# Two Helices on an Acetyltransferase: Reading an Interface Edit by Edit

How does a small protein hold a surface that is greasy in the middle and charged around the edge? That is the problem posed by this site on an N-acetyltransferase from Paenibacillaceae, a member of a broad class of enzymes that move acetyl groups from acetyl-CoA onto amines. A side chain that suits the aromatic strands may be a poor neighbor for the arginines and aspartates nearby, and polar groups buried without partners are costly.

The binder is a minibinder of 93 residues. Nobody has measured binding here: both the structures and the outcomes below are what a structure prediction model puts out.

Target sequence: MILYKSDETPSLEEVIALYNKAGLRRPDDERRMNLMLKHANVKISAWHNGKLVGFLRAFTDYCFDCYLNDLAVDPEYQGRGIGKAMVAHLKEQLEKDTLVFLISAPESKPFYKKIGFSHFTDIEDTWRQMIE

Starting binder sequence: SSPAVDRFDDALTALEAIDVDDPRVDAIVDRIVDEGDKLMAEVAATGDTRHLPAFGQRLVSLVRRYKAAGDVFAMPALASVLGSIARTLHDAE

Folding the sequences together gives this model.
Amino acid sequence: MILYKSDETPSLEEVIALYNKAGLRRPDDERRMNLMLKHANVKISAWHNGKLVGFLRAFTDYCFDCYLNDLAVDPEYQGRGIGKAMVAHLKEQLEKDTLVFLISAPESKPFYKKIGFSHFTDIEDTWRQMIE
Amino acid sequence: SSPAVDRFDDALTALEAIDVDDPRVDAIVDRIVDEGDKLMAEVAATGDTRHLPAFGQRLVSLVRRYKAAGDVFAMPALASVLGSIARTLHDAE
Repeated sequence: MILYKSDETPSLEEVIALYNKAGLRRPDDERRMNLMLKHANVKISAWHNGKLVGFLRAFTDYCFDCYLNDLAVDPEYQGRGIGKAMVAHLKEQLEKDTLVFLISAPESKPFYKKIGFSHFTDIEDTWRQMIE
Repeated sequence: SSPAVDRFDDALTALEAIDVDDPRVDAIVDRIVDEGDKLMAEVAATGDTRHLPAFGQRLVSLVRRYKAAGDVFAMPALASVLGSIARTLHDAE
């Protein structure tokens, strides 16, 4: 059973381990990583038996713009709807007419399209969804 | 090109020319935000979105660069300007 949390931050060690498994490149500098986790105002985590298996990090004013900065799912847990569920939890915090946007890795494009994001025709690797 | 386009171009160019650790980063990012607001106001008045895709692409590159450096101040501000461009392009579709 996957448990989702939005009111706490996973430990730095847990986030680094997940990012490495998921192939998300971030600095190894512990100080900068702690700052990254502290200053993102939306953090959503997914847990299985006490193990961090998904993490979403975003910046938003909740009413105009939401930049989806990081979305990581443990490869061993992919295909279970965890990424979609974390995005749904993000969207629940946002007012109508908030634009959610992101810059994707190439391999993530099918995922964002599948969960309802639209590609910007004229800006490479960017995706958006307006909250309705 | 209009003066607002030129000023925004110049601000992006200034940031592109320096390292993520340069002490001038915060001031140039503030300039990008300010000139971005002025540019979006002009685009709203004229409907002329021709320069926005190229600016959006440059902002994507900058956001990626600052994100890779673990930046927590410049990166969100640059992402916000990209979001403003994204919203403007979305509304024009």

On the target, Phe59, Tyr67, Phe101 and Ile103 lie on strands and supply much of the nonpolar surface, with Phe120 on a neighboring loop. Around them are charged residues: Arg26, Arg32, Asp70, Asp125 and Arg128. The binder meets this surface with its helices 3 and 4. Each trial below changes the template, meaning the best design so far, and an edit is carried forward only if the prediction improves. Try to answer each question before reading on.

## Helix 4 over the aromatic strands

What happens when Ile85Thr and Leu89Phe are made together on helix 4 of the starting binder?

The pair is predicted to be deleterious, so the template stays as it is. Residue 85 has no lasting contact with the target as either Ile or Thr. At residue 89, Leu only grazes the target's Ile123, while Phe rests against the target's Asp122. One possible reason is that a bulky aromatic ring gains little from a charged aspartate, but the two edits are not separated.

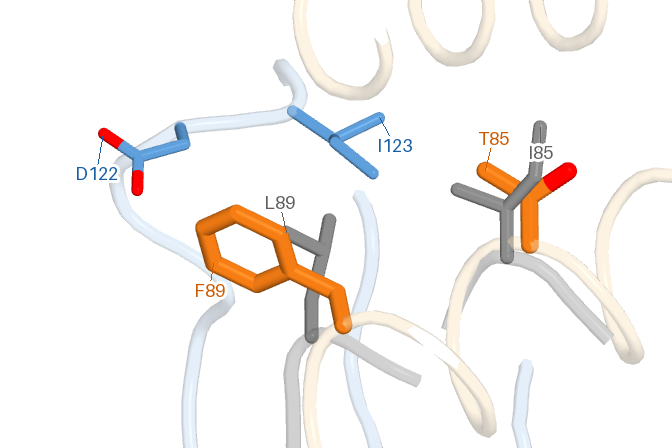
Close-up of Leu89Phe and Ile85Thr, old side chains in gray and new ones in orange, with the target's Asp122 and Ile123 in blue. In every panel, a dashed line is a polar contact in that particular model; some don't hold up in repeat predictions, and the text doesn't count them.

What does Ala74Val, also on helix 4, do to the same template?

It is predicted to be neutral, and the template is unchanged. Neither Ala74 nor Val74 has a lasting contact with the target, so a slightly larger nonpolar side chain has nothing there to press against. The binder's Lys67 loses its contact with the target's Asn69, with no visible effect on the outcome.

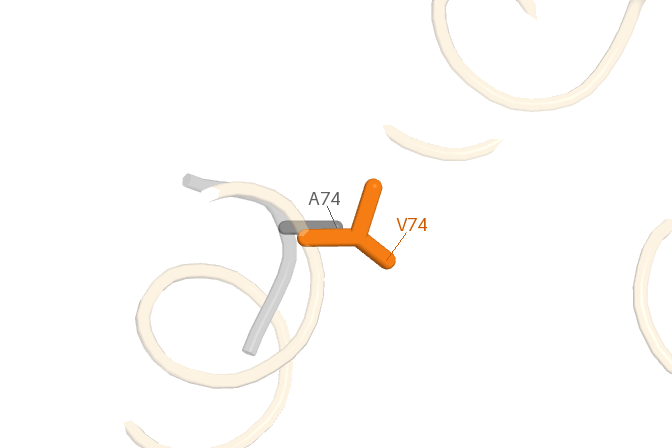
Close-up of Ala74Val, with no target residue near enough to be drawn.

Residue 75 of helix 4 faces the strands. What if its long, nonpolar side chain is shortened and made polar, as Met75Thr?

This edit, too, is predicted to be neutral, and Met75 stays. Met75 lies against the target's Phe59; Thr75 gives that up and makes only a marginal contact with the target's Asn69. The binder's Val72 also lets go of the target's His39. That so little changes suggests the Met contact was not worth much in the model.

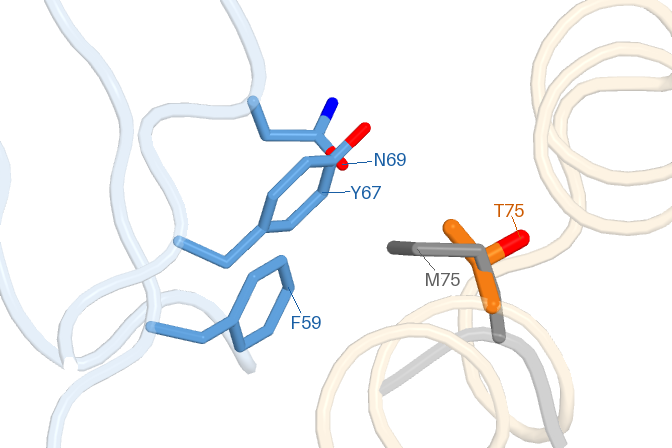
Close-up of Met75Thr, with the target's Phe59, Tyr67 and Asn69.

Near the end of helix 4, Ala86 touches the target's Phe120. What does Ala86Leu do?

The edit is predicted to be strongly beneficial, and Leu86 joins the template. Leu86 keeps the contact with Phe120 and adds one with the target's Phe101, while the binder's His90 now reaches Phe120 as well. The likely reason is size: a larger nonpolar side chain covers more of an aromatic surface than alanine's single methyl group can.

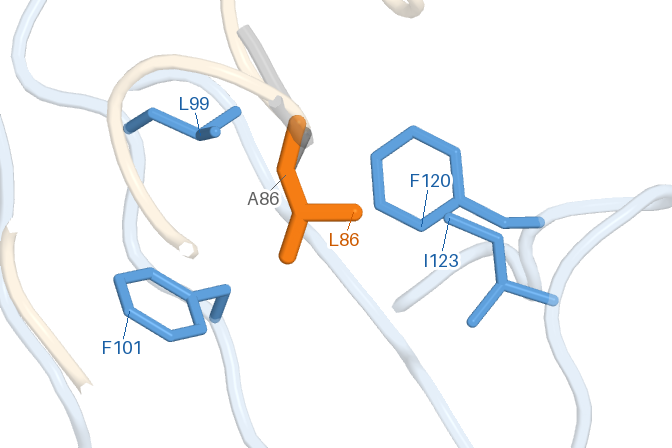
Close-up of Ala86Leu, with the target's Leu99, Phe101, Phe120 and Ile123.

With Leu86 in place, what follows from putting a negative charge at residue 75, as Met75Glu?

Met75Glu is predicted to be beneficial, and it becomes part of the template. Met75 was touching the target's Phe59 and Tyr67. Glu75 gives up Phe59, stays against Tyr67, and forms hydrogen bonds to both Tyr67 and Asn69. Several contacts elsewhere disappear, including those of the binder's Val63 with Tyr67 and Val72 with His39. The new hydrogen bonds probably outweigh them, since Tyr67 and Asn69 both carry polar groups that methionine leaves unpaired.

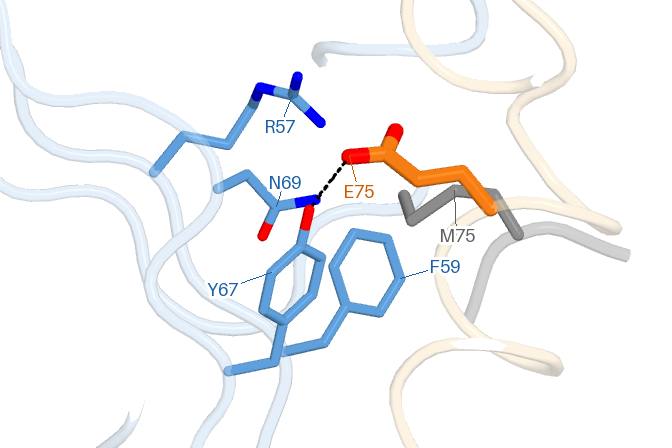
Close-up of Met75Glu, with the target's Arg57, Phe59, Tyr67 and Asn69.

## Helix 3 beside Arg32, and the ends of the interface

Residue 69, at the end of helix 3, sits by the target's Arg32. What is the effect of Ala69Glu combined with Glu75Gln?

Together these are predicted to be deleterious, and neither is kept. The contacts do not say why. Gln75 keeps the hydrogen bonds to the target's Tyr67 and Asn69, and residue 69 still hydrogen-bonds to Arg32 through its backbone, as before. Glu69 might have been expected to pair its charge with Arg32, yet its side chain shows no such contact. Which edit does the harm remains open.

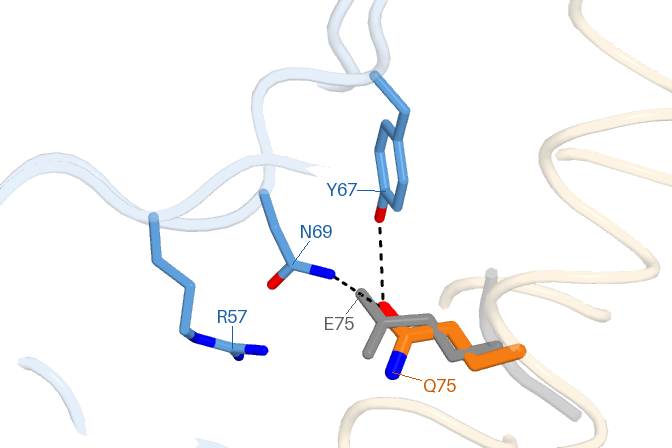
Close-up of Glu75Gln, with the target's Arg57, Tyr67 and Asn69.

What if helix 4 takes Phe73Met while the binder's last residue, in a loop, takes Glu93Arg?

The combination is predicted to be deleterious, leaving the template untouched. Phe73 rests against the target's His39, and Met73 keeps only a trace of that contact. Glu93 forms a salt bridge with the target's Arg128, whereas Arg93 puts a second positive charge beside it. Like charges repel, which fits the outcome, though the weaker contact at residue 73 may share the blame.

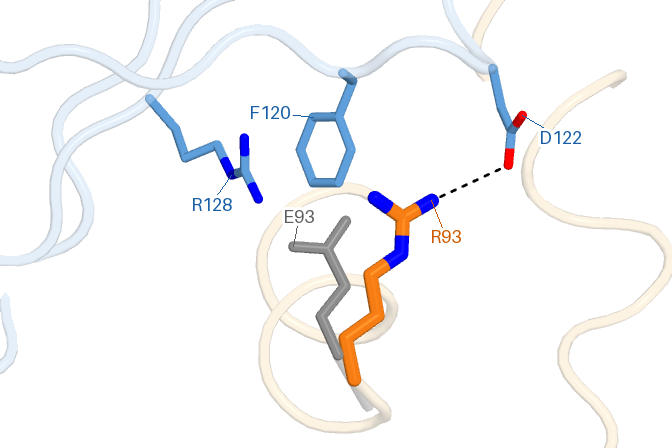
Close-up of Glu93Arg, with the target's Phe120, Asp122 and Arg128.

Now Ala69 becomes histidine and Pro76, on helix 4, becomes valine. How does Ala69His with Pro76Val fare?

The two edits are predicted to be beneficial, and both enter the template. His69 keeps the backbone hydrogen bond to the target's Arg32 and adds a hydrogen bond and close contact from its side chain. Val76 touches the target's Phe59 just as Pro76 did. The new contacts at Arg32 make His69 a plausible contributor, but no trial tests either edit alone.

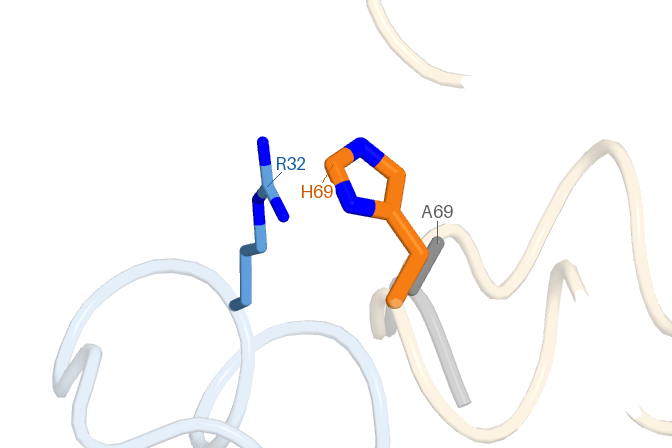
Close-up of Ala69His, with the target's Arg32.

Does the exact form of a positive charge matter? Consider Arg64Lys on helix 3, made with Phe73Leu on helix 4.

The pair is predicted to be neutral, so Arg64 and Phe73 remain. Arg64 has a salt bridge with the target's Asp125, a hydrogen bond to the backbone of Ser104, and contact with Ile103. Lys64 keeps the salt bridge and the Ile103 contact but loses the hydrogen bond. Leu73 still touches His39. Keeping the positive charge opposite Asp125 may be what preserves the prediction.

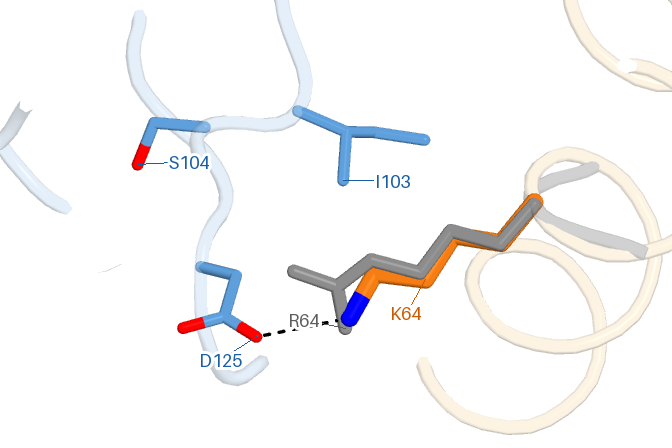
Close-up of Arg64Lys, with the target's Ile103, Ser104 and Asp125.

## The patch around Tyr67, Asn69 and Ile103

What do two large aromatic side chains do on helix 4, as Glu75Trp and Ala79Phe?

They are predicted to be strongly deleterious together, and the template stands. Trp75 loses both of Glu75's hydrogen bonds and its contact with the target's Tyr67, keeping only contact with Asn69. Phe79 holds on to Tyr67 but exchanges Phe101 for Ile103, and the binder's Leu82 loses Phe101 too. Bulk that displaces polar pairing is a reasonable suspect, but this trial cannot say which ring matters more.

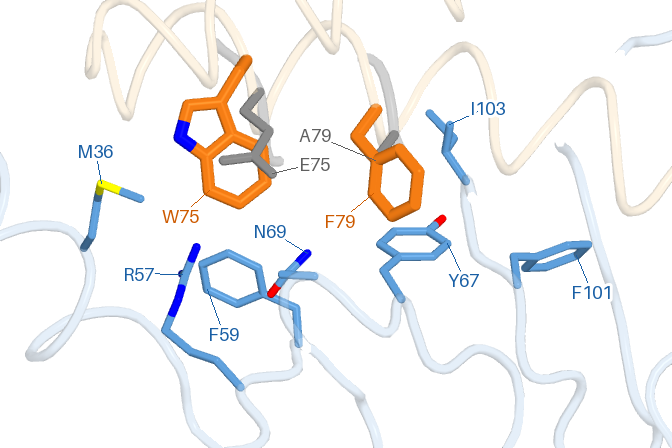
Close-up of Glu75Trp and Ala79Phe, with the target's Met36, Arg57, Phe59, Tyr67, Asn69, Phe101 and Ile103.

On helix 3, what if Val63Ile is joined to Arg64Lys?

This pair is predicted to be neutral and is not adopted. Ile63 touches the target's Ile103, as Val63 did, and Lys64 again keeps the salt bridge with Asp125 while losing the hydrogen bond to the backbone of Ser104. Elsewhere, Leu86 picks up the target's Thr126. Both replacements preserve the character of the original side chain, nonpolar in one case and positive in the other, which may be why so little changes.

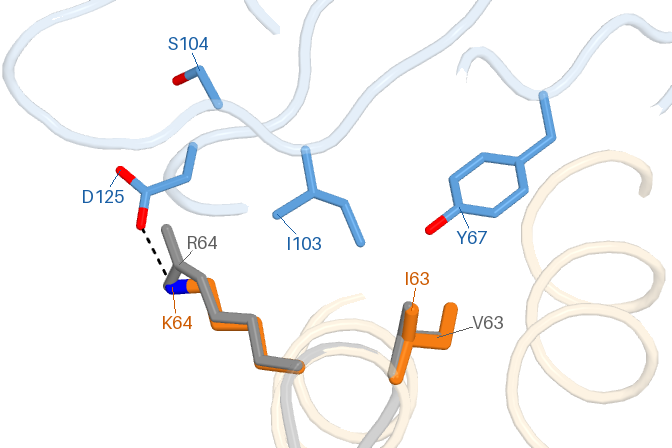
Close-up of Arg64Lys and Val63Ile, with the target's Tyr67, Ile103, Ser104 and Asp125.

Return to residue 75, this time leaving Ala79 alone. What does Glu75Trp do by itself?

Alone, it is predicted to be strongly deleterious, so Glu75 stays. The tryptophan touches the target's Met36 and Asn69 but makes neither of glutamate's hydrogen bonds, and its contact with Tyr67 is gone. Leu82 again loses Phe101. This shows that Trp75 is enough for a large predicted loss without Phe79, whose own effect is still unknown. The inference is that nonpolar bulk does not replace hydrogen bonding at this spot.

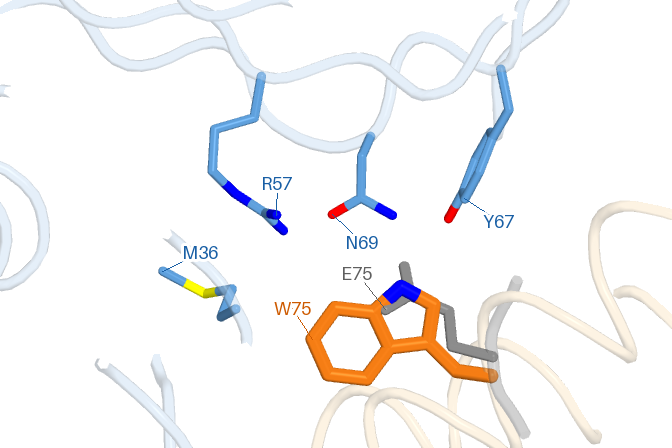
Close-up of Glu75Trp, with the target's Met36, Arg57, Tyr67 and Asn69.

Val63Ile comes back, now with Thr88Pro on helix 4. What is the result?

This time the pair is predicted to be beneficial, and both edits are carried forward. Ile63 still touches the target's Ile103, and residue 88 has no lasting target contact before or after. The surroundings shift: Leu86 gains Thr126, Leu89 gains Phe120 and His90 gains Leu99, while Lys67 loses Arg26, Leu82 loses Ile103 and Arg87 loses Phe64. The contacts do not settle which edit helps. Proline usually fits poorly inside a helix, so its presence here is no general recipe.

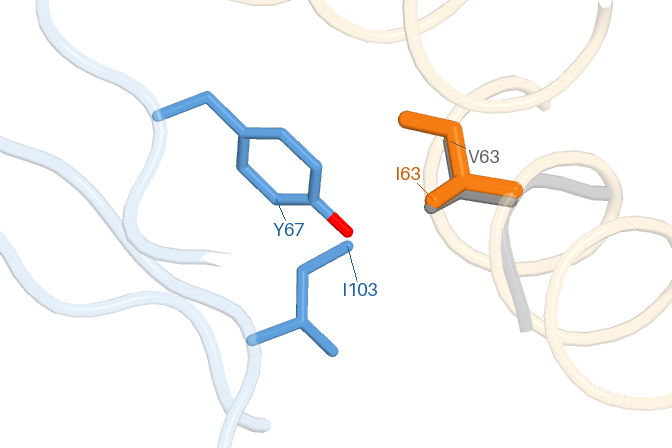
Close-up of Val63Ile, with the target's Tyr67 and Ile103.

What if residue 63 becomes aromatic and gains a hydroxyl, as Ile63Tyr, alongside Phe73Leu?

These edits are predicted to be strongly deleterious, and the template keeps Ile63 and Phe73. On paper Tyr63 looks generous: it touches the target's Ile103 and Tyr67 and hydrogen-bonds to Tyr67. But Glu75 loses its contact with Tyr67, and Leu73 no longer holds the Leu35 and His39 that Phe73 touches. Tyrosine's extra bulk may disturb its neighbors, though the blame cannot be divided. A new hydrogen bond does not guarantee a better prediction.

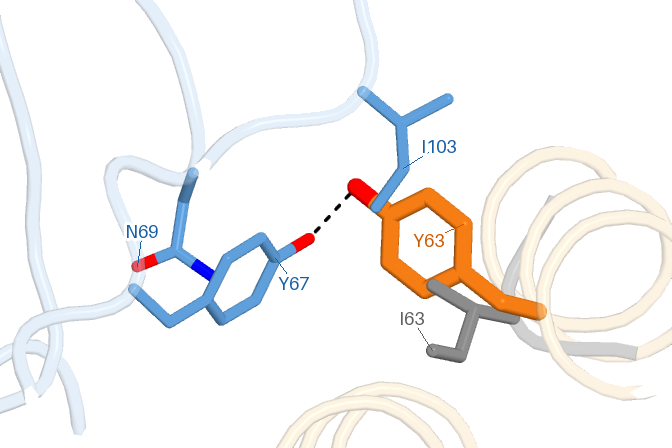
Close-up of Ile63Tyr, with the target's Tyr67, Asn69 and Ile103.

How does the template respond to Arg64Asn on helix 3 together with Leu86Met on helix 4?

It responds badly: the pair is predicted to be strongly deleterious, and neither edit is retained. Asn64 loses the salt bridge with the target's Asp125 and the hydrogen bond to the backbone of Ser104, leaving a faint contact with Ile103. Met86 keeps Phe101 and Phe120 but drops Thr126. The lost charge pairing is a likely factor, since asparagine is neutral, but Met86 could also contribute.

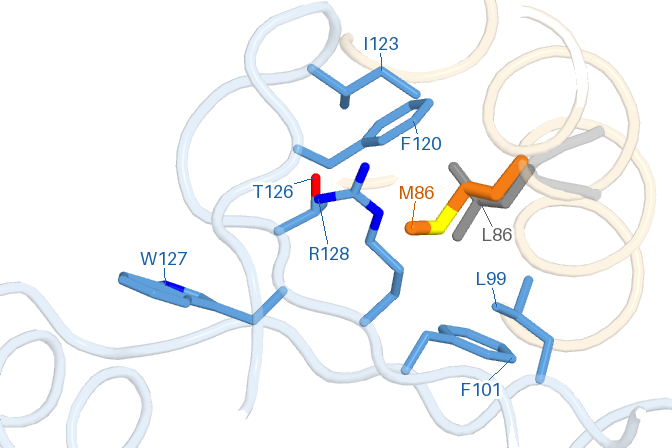
Close-up of Leu86Met, with the target's Leu99, Phe101, Phe120, Ile123, Thr126, Trp127 and Arg128.

Suppose both charges are kept but their side chains change, as Arg64Lys and Glu75Asp. What then?

The result is predicted to be neutral, and the template does not move. Lys64 once more keeps the salt bridge with the target's Asp125. Asp75, shorter than glutamate, keeps its hydrogen bond to Tyr67 and loses the one to Asn69. Preserving both charges may explain why the design tolerates the lost hydrogen bonds.

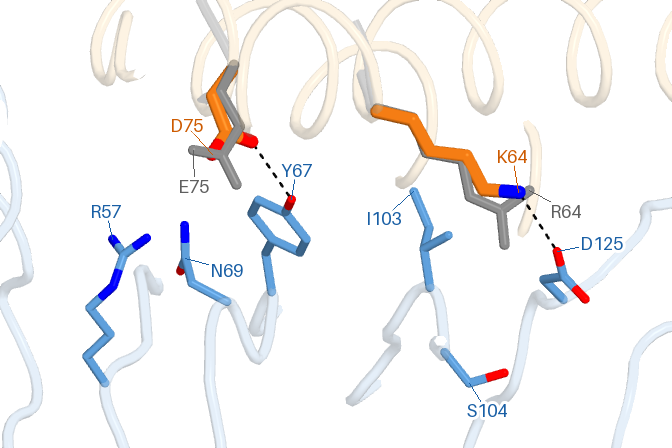
Close-up of Arg64Lys and Glu75Asp, with the target's Arg57, Tyr67, Asn69, Ile103, Ser104 and Asp125.

## Charges at the rim

Lys67, on helix 3, and Glu93, at the binder's end, both serve polar parts of the target. What do Lys67Arg and Glu93Val do together?

They are predicted to be deleterious, and both original residues stay. Lys67 has a salt bridge with the target's Asp70 and a hydrogen bond to the backbone of Asn69. Arg67 has neither, and sits against the positively charged Arg26. Val93 loses the salt bridge with Arg128 and the hydrogen bonds to Thr121. Both changes leave polar partners unmet, which suits the outcome without dividing the responsibility.

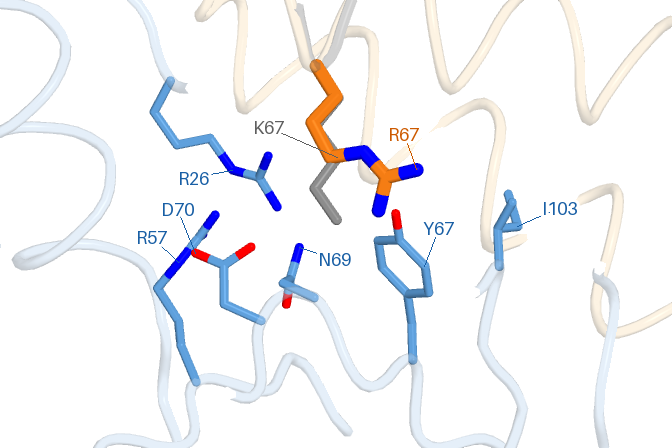
Close-up of Lys67Arg, with the target's Arg26, Arg57, Tyr67, Asn69, Asp70 and Ile103.

The surroundings have changed since residue 75 was last a tryptophan. What does Glu75Trp do in the current template?

It is predicted to be deleterious, though not by the large margin seen earlier, and Glu75 remains. Trp75 now manages a hydrogen bond to the target's Asn69, but loses both the hydrogen bond and the contact with Tyr67. His69 also loses its side-chain contacts with Arg32. Tryptophan again seems too large and too nonpolar to stand in for glutamate.

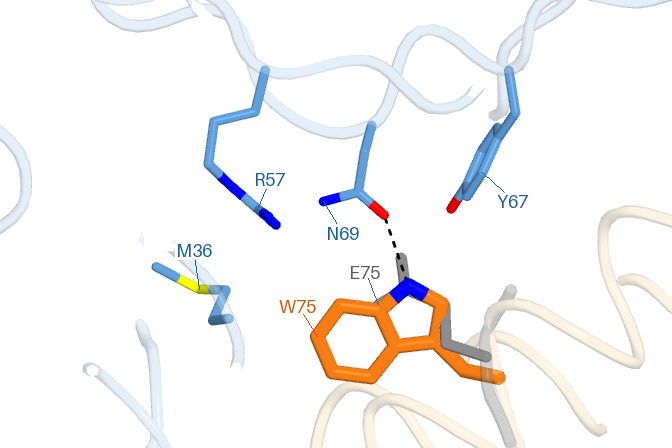
Close-up of Glu75Trp, with the target's Met36, Arg57, Tyr67 and Asn69.

## What this target wants from a binder

The best design overall is the template from the Val63Ile and Thr88Pro trial. It differs from the start by Val63Ile, Ala69His, Met75Glu, Pro76Val, Ala86Leu and Thr88Pro, and is predicted to be strongly beneficial relative to it.

Final binder sequence: SSPAVDRFDDALTALEAIDVDDPRVDAIVDRIVDEGDKLMAEVAATGDTRHLPAFGQRLVSLIRRYKAHGDVFAEVALASVLGSILRPLHDAE

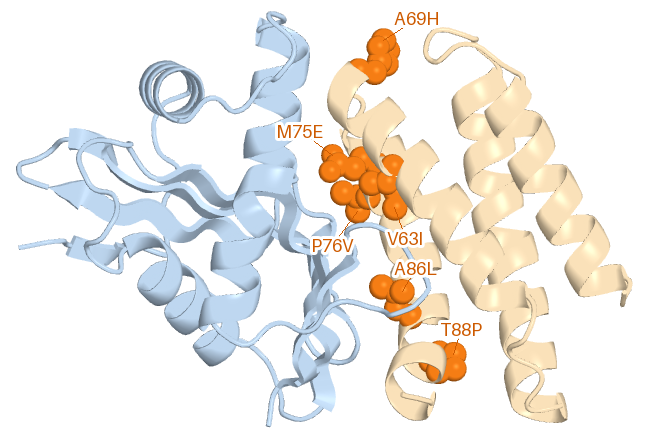
The whole final complex, target in pale blue and binder in pale orange, with side chains that differ from the start shown as orange spheres.

The predictions favor a nonpolar center with charges matched around it. The clearest lesson is at residue 86, where leucine in place of alanine, tested alone, covers Phe101 and Phe120. Residue 63 favors a branched nonpolar side chain against Ile103; tyrosine fares badly there, though only in company with another edit.

Residue 75 favors glutamate, which hydrogen-bonds to Tyr67 and Asn69. Aspartate is tolerated in a paired trial, while tryptophan is disfavored in every trial, including two where it is the only edit. Residue 64 favors a positive charge facing Asp125: lysine passes in three paired trials, and asparagine appears only in a strongly deleterious pair.

At the rim, the predictions favor Lys67 near Asp70 and Glu93 near Arg128, with more doubt because their replacements were always tested alongside other edits. Histidine at residue 69 looks suited to Arg32, with similar doubt. What to avoid is bulk that costs polar pairing, positive charge beside Arg128, and the assumption that one more contact must mean tighter predicted binding.